The target is the N-acetyltransferase domain-containing protein of a bacterium, or possibly one domain of it. The site is a patch of loops and helix ends where aromatic side chains lie among polar ones, and the binder is a helical miniprotein of 63 residues.

Target sequence: MKEFRQLTVEDTAEYHKVLIDGYAAIKDFPITFDAIDFTEEESKEWIETYPVYGLYIDGQLVSSITFCMPWVKYSTPDKFPHIAHFVTAPAFKGKGYARETLGYAEELLKTQFKTPAVTLGTAKEHPWLPKMYESFGFKAYDQVHFRGKQHTTVLFKKDLI

Starting binder: GLSEEDKNHIRKNWKDFLKVLKKASPVAYRILKKLYKKEGFSDTVFEEIDWLIENFGIKKKDF

Predicted starting complex, target first:
């Protein structure tokens, strides 16, 4: 049974494991993602701060997606929701769940927030993430090298209407 | 942005604003209520309200 729902702090331990395990492979690349070494407390704070959603299959968290909304501190440079911590648990990778989770997220953003677009950033140097987001219909519109990062961030946008 | 007059109108008509929002989007309503319960009428809450008003096309006369 599939369920796409918002996480609460009761989901912290499961969320934390998906986040850490899902990003573990990033350590093999010259890429700096803050989530790679989140503590469980930082994962709880993340859930408390941002709308965090997940695709659940038979009660198990398979893939998660966060909306960094424009009204929250460190909002995007545009007035659009910004996707962060878009991650799939390793046991469920390669089965299309990332695309499915994004589909649920886009419908929610379109219908429940009436936003005309969504953005995200990813590492230019990642061997496949930029191509994956292009295949999901995102278009690169800028590149930024943030202070303290090993990589260049490609900023992507997808129109929802 | 919201002017101080707009903010005062929202404060005075908060229940009606929430009713309009809940009908338009139960999800946006729950997220705003959670933030409001934590912070009251903080700058962040008004930034969320301003964004929702723009995106949903909510008019001053609606609440």
């Amino acid at each position: 049974m599939k369920e796409f729902r918002q996480l609460t702090v009761e989901d912290t331990a499961e969320y934390h494991k998906v986040l850490i395990d899902g990003y573990a492979a990033i350590k093999d690349f010259p890429i700096t993602f803050d989530a790679i070494d989140f503590t469980e407390e930082e994962s709880k704070e993340w859930i408390e701060t941002y709308p965090v959603y997940g695709l659940y299959i038979d009660g198990q968290l398979v893939s998660s997606i966060t909306f960094c909304m424009p009204w929250v501190k460190y909002s995007t440079p545009d007035k659009f929701p910004h996707i962060a911590h878009f991650v799939t648990a390793p046991a469920f990778k390669g089965k299309g769940y990332a695309r499915e989770t994004l589909g649920y997220a886009e419908e929610l953003l379109k219908t429940q927030f009436k936003t005309p677009a969504v953005t995200l950033g990813t590492a230019k140097e990642h061997p496949w993430l930029p191509k994956m987001y292009e295949s999901f219909g995102f278009k690169a519109y800028d590149q930024v090298h943030f202070r303290g990062k090993q990589h260049t961030t490609v900023l992507f946008k997808k129109d929802l209407i | 942005g919201l002017s101080e007059e707009d903010k005062n109108h929202i404060r005075k008509n908060w229940k009606d604003f929430l009713k309009v929002l809940k009908k338009a989007s139960p999800v946006a309503y729950r997220i705003l209520k959670k933030l409001y319960k934590k912070e009251g009428f903080s700058d962040t809450v008004f930034e969320e309200i301003d964004w929702l008003i723009e995106n949903f096309g909510i008019k001053k006369k609606d609440f």

At the start, the binder's second and third helices rest against the target's Trp71, Gln112 and Phe113. Each trial mutates the parent, meaning the best binder so far, and is compared with it. All structures and binding effects here are computed rather than measured, so they may be mistaken.

## Trial 1: Asn55

What happens with phenylalanine in place of Asn55, a helix 3 residue that hydrogen-bonds to the backbone of target Phe113 and lies against target Lys114? The result is a large predicted loss, with no reliable placement of the binder. The ring cannot make that hydrogen bond and may be too bulky.

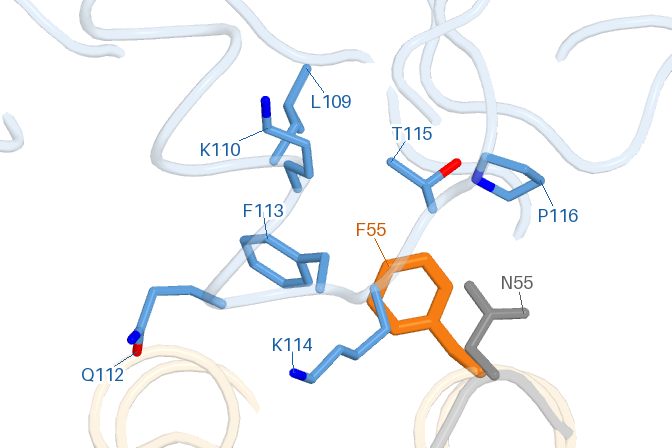
Phenylalanine (orange) in place of Asn55 (gray), overlaid on the parent's pose near target Phe113 and Lys114 (blue). Dashes in these pictures mark polar contacts in a single prediction; the text counts only contacts that most of the models share.

## Trial 2: Pro26

Pro26, at the start of helix 2, only grazes target Gln112, so how does histidine fare in its place? It scores far below the parent, and the binding arrangement becomes uncertain. Contacts explain little here, though proline's rigidity may help start the helix.

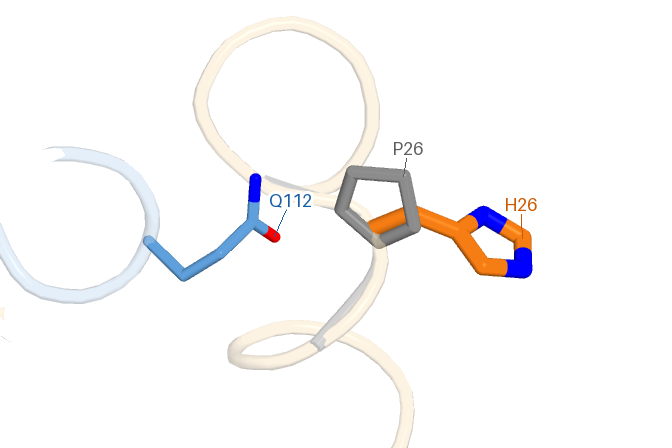
Histidine in place of Pro26, overlaid on the parent's pose beside target Gln112.

## Trial 3: Glu48 and Leu52

What about glutamine in place of Glu48 and alanine in place of Leu52? In helix 3, the glutamate rests on target Trp71 and the leucine brushes target Phe113. The pair is predicted to be very harmful, yielding no dependable complex. Shortening the leucine may leave a cavity, but either mutation could be responsible.

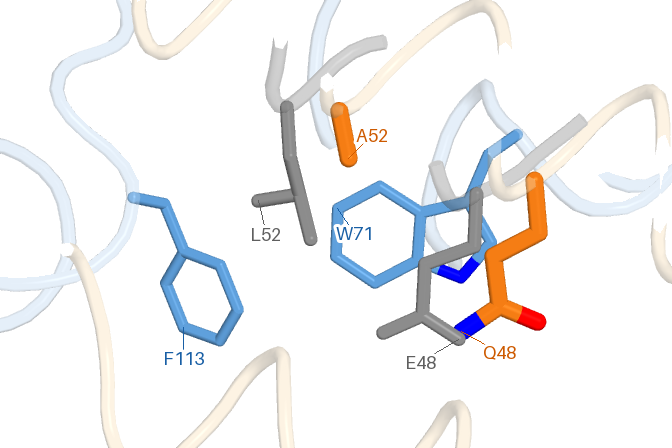
Glutamine in place of Glu48 and alanine in place of Leu52, with target Trp71 and Phe113.

## Trial 4: Ala28

Ala28 in helix 2 sits against target Phe113, so what does glutamate do in its place? The variant is far inferior by the score and cannot be placed with confidence. A longer, charged side chain probably fits poorly so close to the ring.

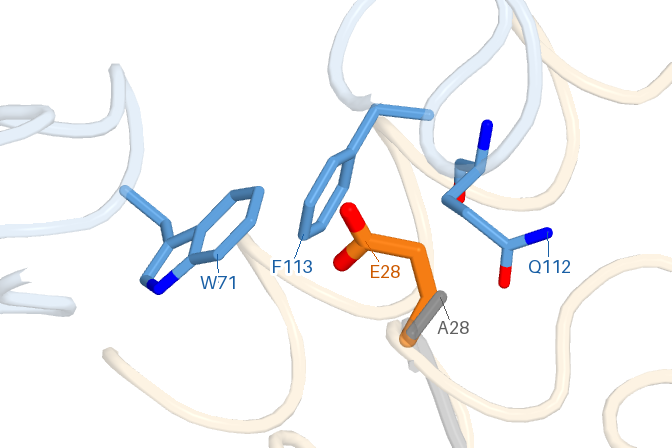
Glutamate in place of Ala28, overlaid on the parent's pose near target Trp71 and Phe113.

## Trial 5: Val27 and Asn55

How does tyrosine in place of Val27 combine with leucine in place of Asn55? Val27, in helix 2, touches target Gln112 and Phe113, and its backbone hydrogen-bonds to the former; Asn55 bonds to the latter's backbone. Together they bring a large predicted loss and no settled pose. Crowding at 27 or a missing polar group at 55 could explain it.

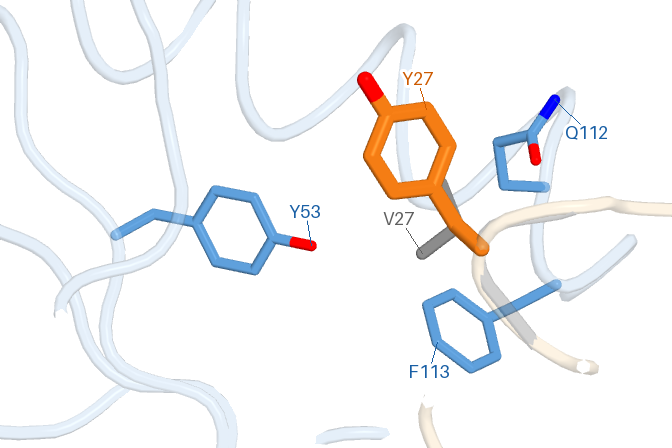
Tyrosine in place of Val27, overlaid on the parent's pose near target Tyr53, Gln112 and Phe113.

## Trial 6: Ser25

Can asparagine serve in place of Ser25, the loop residue that hydrogen-bonds to both backbone and side chain of target Gln112? It scores far below the parent, with no trustworthy pose. Asparagine can form hydrogen bonds too, but its extra reach may misplace them.

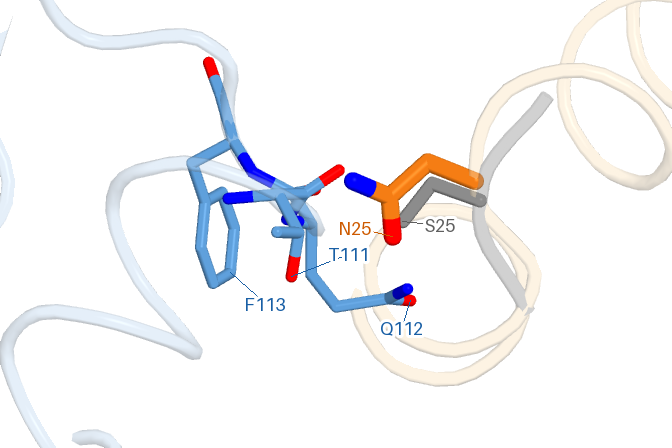
Asparagine in place of Ser25, overlaid on the parent's pose beside target Gln112.

## Trial 7: Ser25 again

And aspartate in place of Ser25, facing the same target Gln112? This is predicted to be very harmful, and the binder's position is unresolved. Charged aspartate lacks serine's hydrogen-donating hydroxyl, which the target backbone may need.

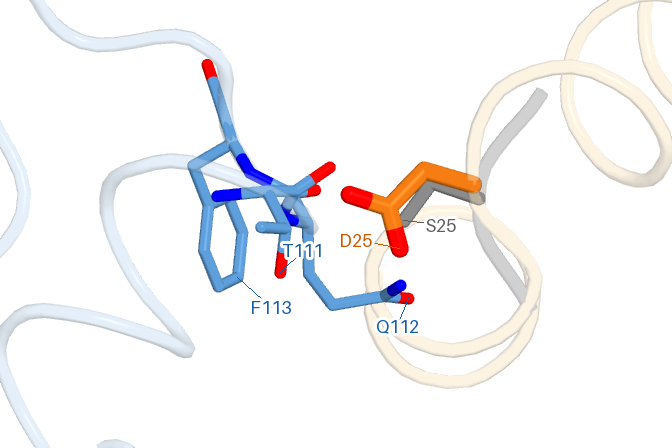
Aspartate in place of Ser25, overlaid on the parent's pose beside target Gln112.

## Trial 8: Glu48

Would target Trp71 prefer valine in place of Glu48, the binder residue lying against it? The mutation is a predicted loss. Valine still meets the ring, but binder Ala28, Ile31 and Thr44 lose contacts with target Phe113, Pro51 and Trp71, respectively. The branched side chain may shift how the helices sit.

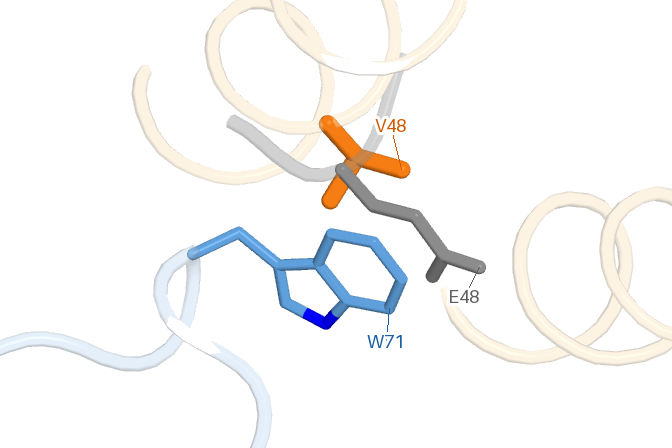
Valine in place of Glu48, with target Trp71.

## Trial 9: Val27

What does phenylalanine do in place of Val27, next to target Gln112 and Phe113? It is far inferior by the score, and no convincing complex emerges. Both variants with a ring here fare badly, suggesting that space is limited.

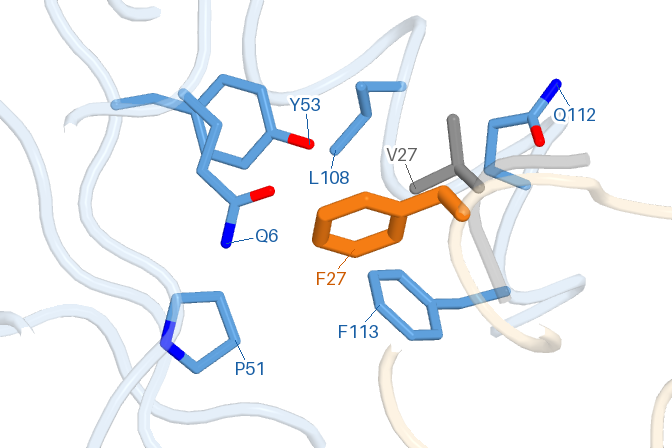
Phenylalanine in place of Val27, with target Tyr53, Leu108, Gln112 and Phe113.

## Trial 10: A ring at 25

Could tyrosine in place of Ser25 offer its own hydroxyl to target Gln112? The predicted loss is large, and the pose is unreliable. The ring probably holds the hydroxyl too far out to reproduce serine's bonds.

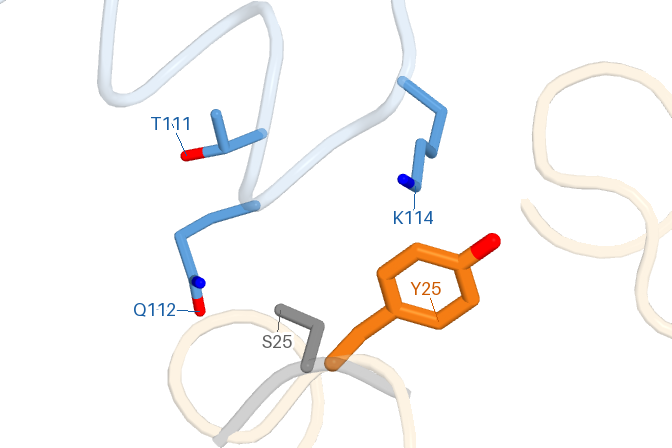
Tyrosine in place of Ser25, overlaid on the parent's pose near target Thr111, Gln112 and Lys114.

## Trial 11: Leu35

What comes of histidine in place of Leu35, a helix 2 residue just within reach of target Trp71? It is predicted to be helpful and is carried forward. Histidine lightly touches target Thr49 and Trp71. Binder Asn55 moves its hydrogen bond from the backbone of target Phe113 to that of Lys114 and stops packing against the lysine. A more polar residue may suit this rim, though such faint contacts cannot settle the reason.

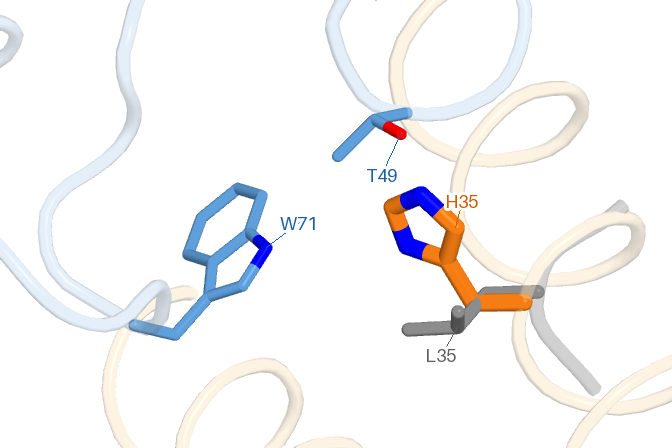
Histidine in place of Leu35, with target Thr49 and Trp71.

## Trial 12: Phe56

Phe56 in helix 3 leans on target Phe113 and Lys114, so how does serine do in its place? It scores far below the parent. Serine only skims the lysine, while binder Ser25 and Asn55 each lose a hydrogen bond. Nonpolar bulk here probably steadies the neighboring contacts.

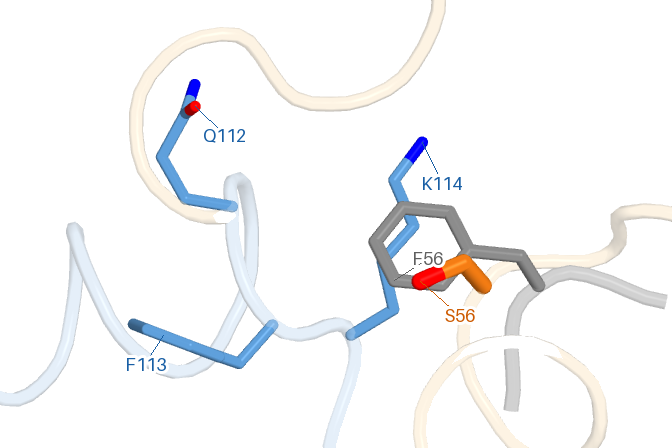
Serine in place of Phe56, with target Gln112, Phe113 and Lys114.

## Trial 13: Glu54 and Asn55

What about glycine in place of Glu54 and tryptophan in place of Asn55? In this parent, the glutamate grazes target Lys79 and the asparagine bonds to the backbone of target Lys114. The pair is predicted to be very harmful, leaving the pose undetermined. Glycine may loosen helix 3, and tryptophan may crowd the target loop.

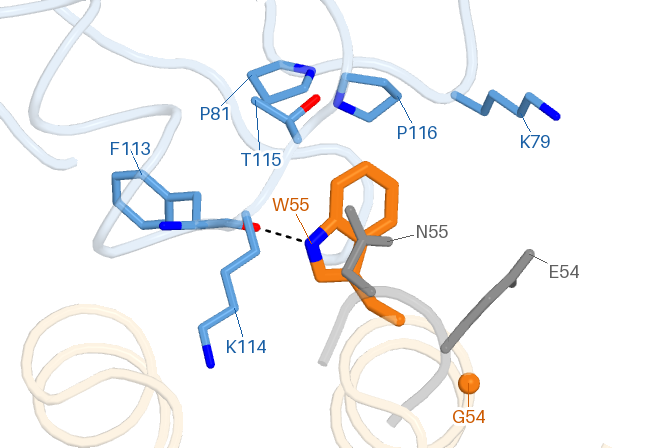
Glycine in place of Glu54 and tryptophan in place of Asn55, with target Lys79, Phe113 and Lys114.

## Trial 14: Glu47 and Phe56

How does helix 3 take alanine in place of Glu47, which touches target Trp71, and leucine in place of Phe56, which touches target Phe113 and Lys114? The variant is superior by the score and becomes the parent. Both new residues keep those contacts. Binder Leu52 now packs against target Phe113, and binder Lys34 hydrogen-bonds to the backbone of target Ile47, although binder Thr44 leaves target Trp71. The smaller, helix-friendly residues may let the binder settle better, but neither can be credited alone.

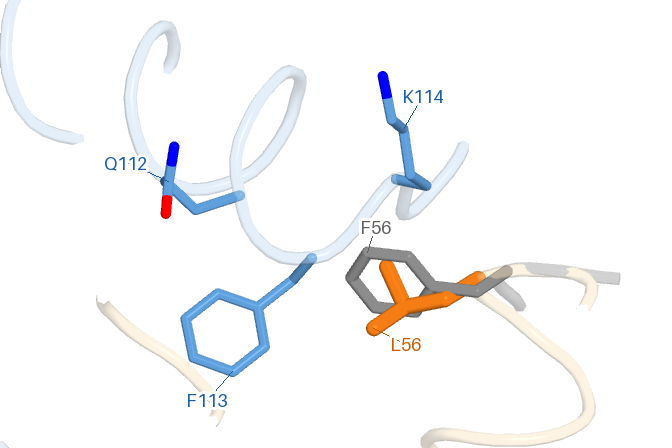
Leucine in place of Phe56, with target Gln112, Phe113 and Lys114.

## Trial 15: Ala47 and Leu56

What follows from valine in place of Ala47, against target Trp71, and serine in place of Leu56, against target Phe113 and Lys114? The answer is a large predicted loss. Valine keeps its contact, but serine hardly reaches the lysine. The recent contacts of binder Lys34 and Leu52 disappear, as does one Ser25 hydrogen bond. Trial 12 makes serine the likelier cause.

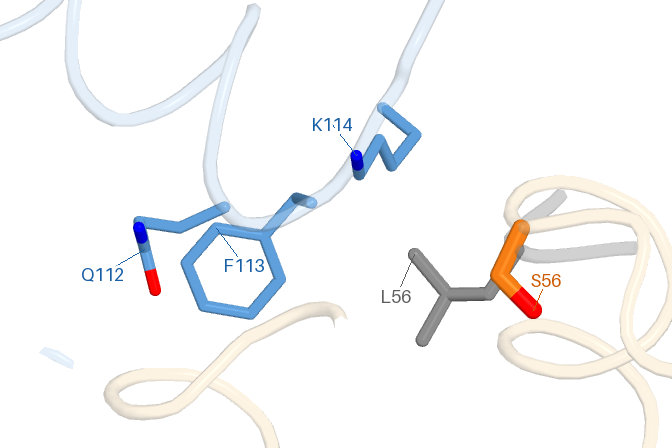
Serine in place of Leu56, with target Gln112, Phe113 and Lys114.

## Trial 16: Pro26 and Glu48

How do tyrosine in place of Pro26 and phenylalanine in place of Glu48 fare? The proline brushes target Gln112, and the glutamate lies on target Trp71. The variant scores below the parent. Tyrosine adds no contact, phenylalanine reaches both target Trp71 and Phe113, and binder Asn55 bonds to the backbone of Phe113 again. Losing the proline or the charge may outweigh the added packing.

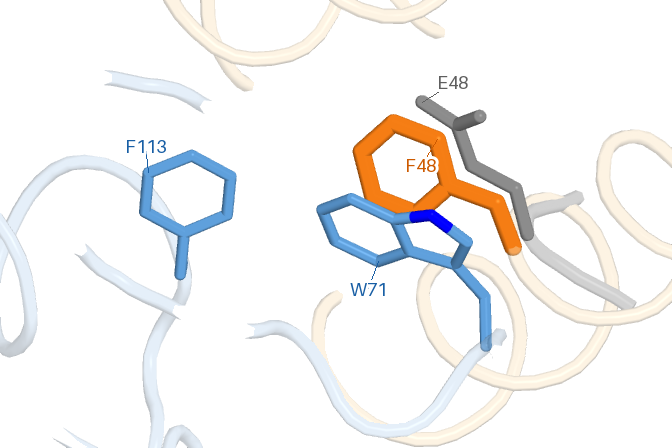
Phenylalanine in place of Glu48, with target Trp71 and Phe113.

## Trial 17: Trp51

Can leucine work in place of Trp51? This helix 3 residue touches the target's Met69, Pro70, Trp71, Pro81, Phe113 and Thr115, and hydrogen-bonds to the backbone of its Lys79. The mutation is predicted to be very harmful. Of those partners, leucine retains only Pro70 and Trp71. It has no ring nitrogen to donate the bond and is probably too small to fill the pocket.

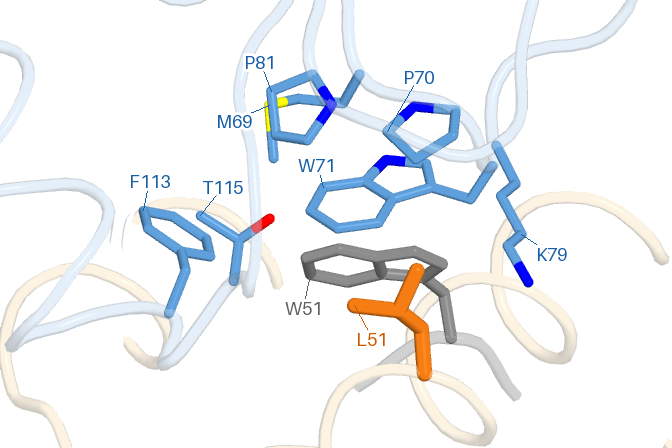
Leucine in place of Trp51, with target Met69, Pro70, Trp71, Lys79, Pro81 and Phe113.

## Trial 18: Ser25 and Arg30

What about threonine in place of Ser25 and methionine in place of Arg30? The serine hydrogen-bonds to target Gln112, and the helix 2 arginine to target Gln6. The pair is far inferior by the score. Threonine preserves serine's bonds and binder Asn55 gains one to the backbone of target Phe113, but methionine finds no lasting partner. The cost could lie in the lost arginine bond or in threonine's extra methyl group.

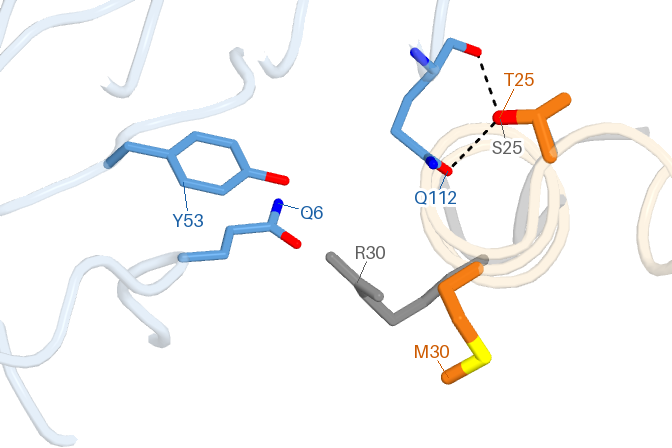
Threonine in place of Ser25 and methionine in place of Arg30, with target Gln6, Tyr53 and Gln112.

## Trial 19: Ile31

Does leucine in place of Ile31, a helix 2 residue resting on target Pro51, make a difference? It brings a predicted gain and is kept. Leucine spans target Pro51, Trp71 and Phe113, although binder Lys34 and Asn55 lose their bonds to the backbones of target Ile47 and Lys114. Branching farther from the main chain seems to fit this nonpolar patch better.

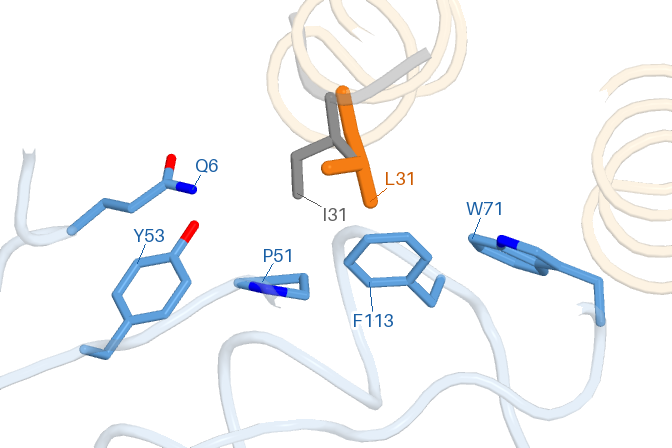
Leucine in place of Ile31, with target Pro51, Trp71 and Phe113.

## What the target wants

The best design comes from trial 19 and scores far above the start. It carries leucine in place of Ile31, histidine in place of Leu35, alanine in place of Glu47 and leucine in place of Phe56.

Final binder: GLSEEDKNHIRKNWKDFLKVLKKASPVAYRLLKKHYKKEGFSDTVFAEIDWLIENLGIKKKDF

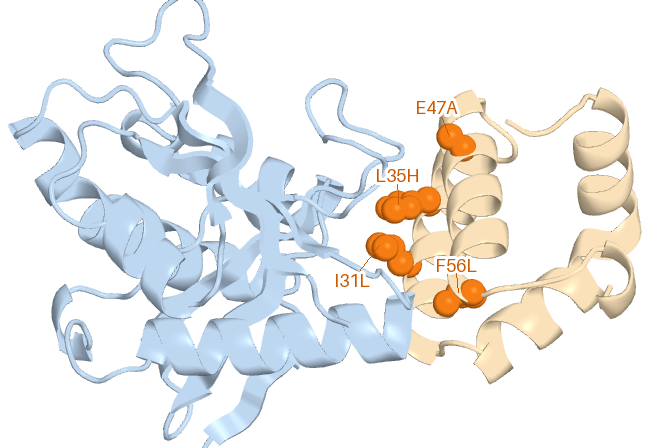
The final complex, with the target pale blue, the binder pale orange and side chains that differ from the start as orange spheres.

The predictions favor a closely fitted nonpolar face around target Trp71 and Phe113. Binder Trp51 anchors it, supported by compact Val27 and Ala28 and by leucines at 31, 52 and 56. Around that face, they favor serine at 25 to hydrogen-bond with target Gln112, proline at 26, histidine at 35, glutamate at 48 and asparagine at 55. In the final model, binder Glu54 also forms a salt bridge with target Lys79, and binder Lys34 bonds to the backbone of the target's own Glu48.

The predictions argue against larger residues at binder position 25, rings at 27, glutamate at 28, bulky nonpolar residues at 55, leucine at 51 and serine at 56. At this site, matching the shape appears to matter more than adding hydrophobic bulk.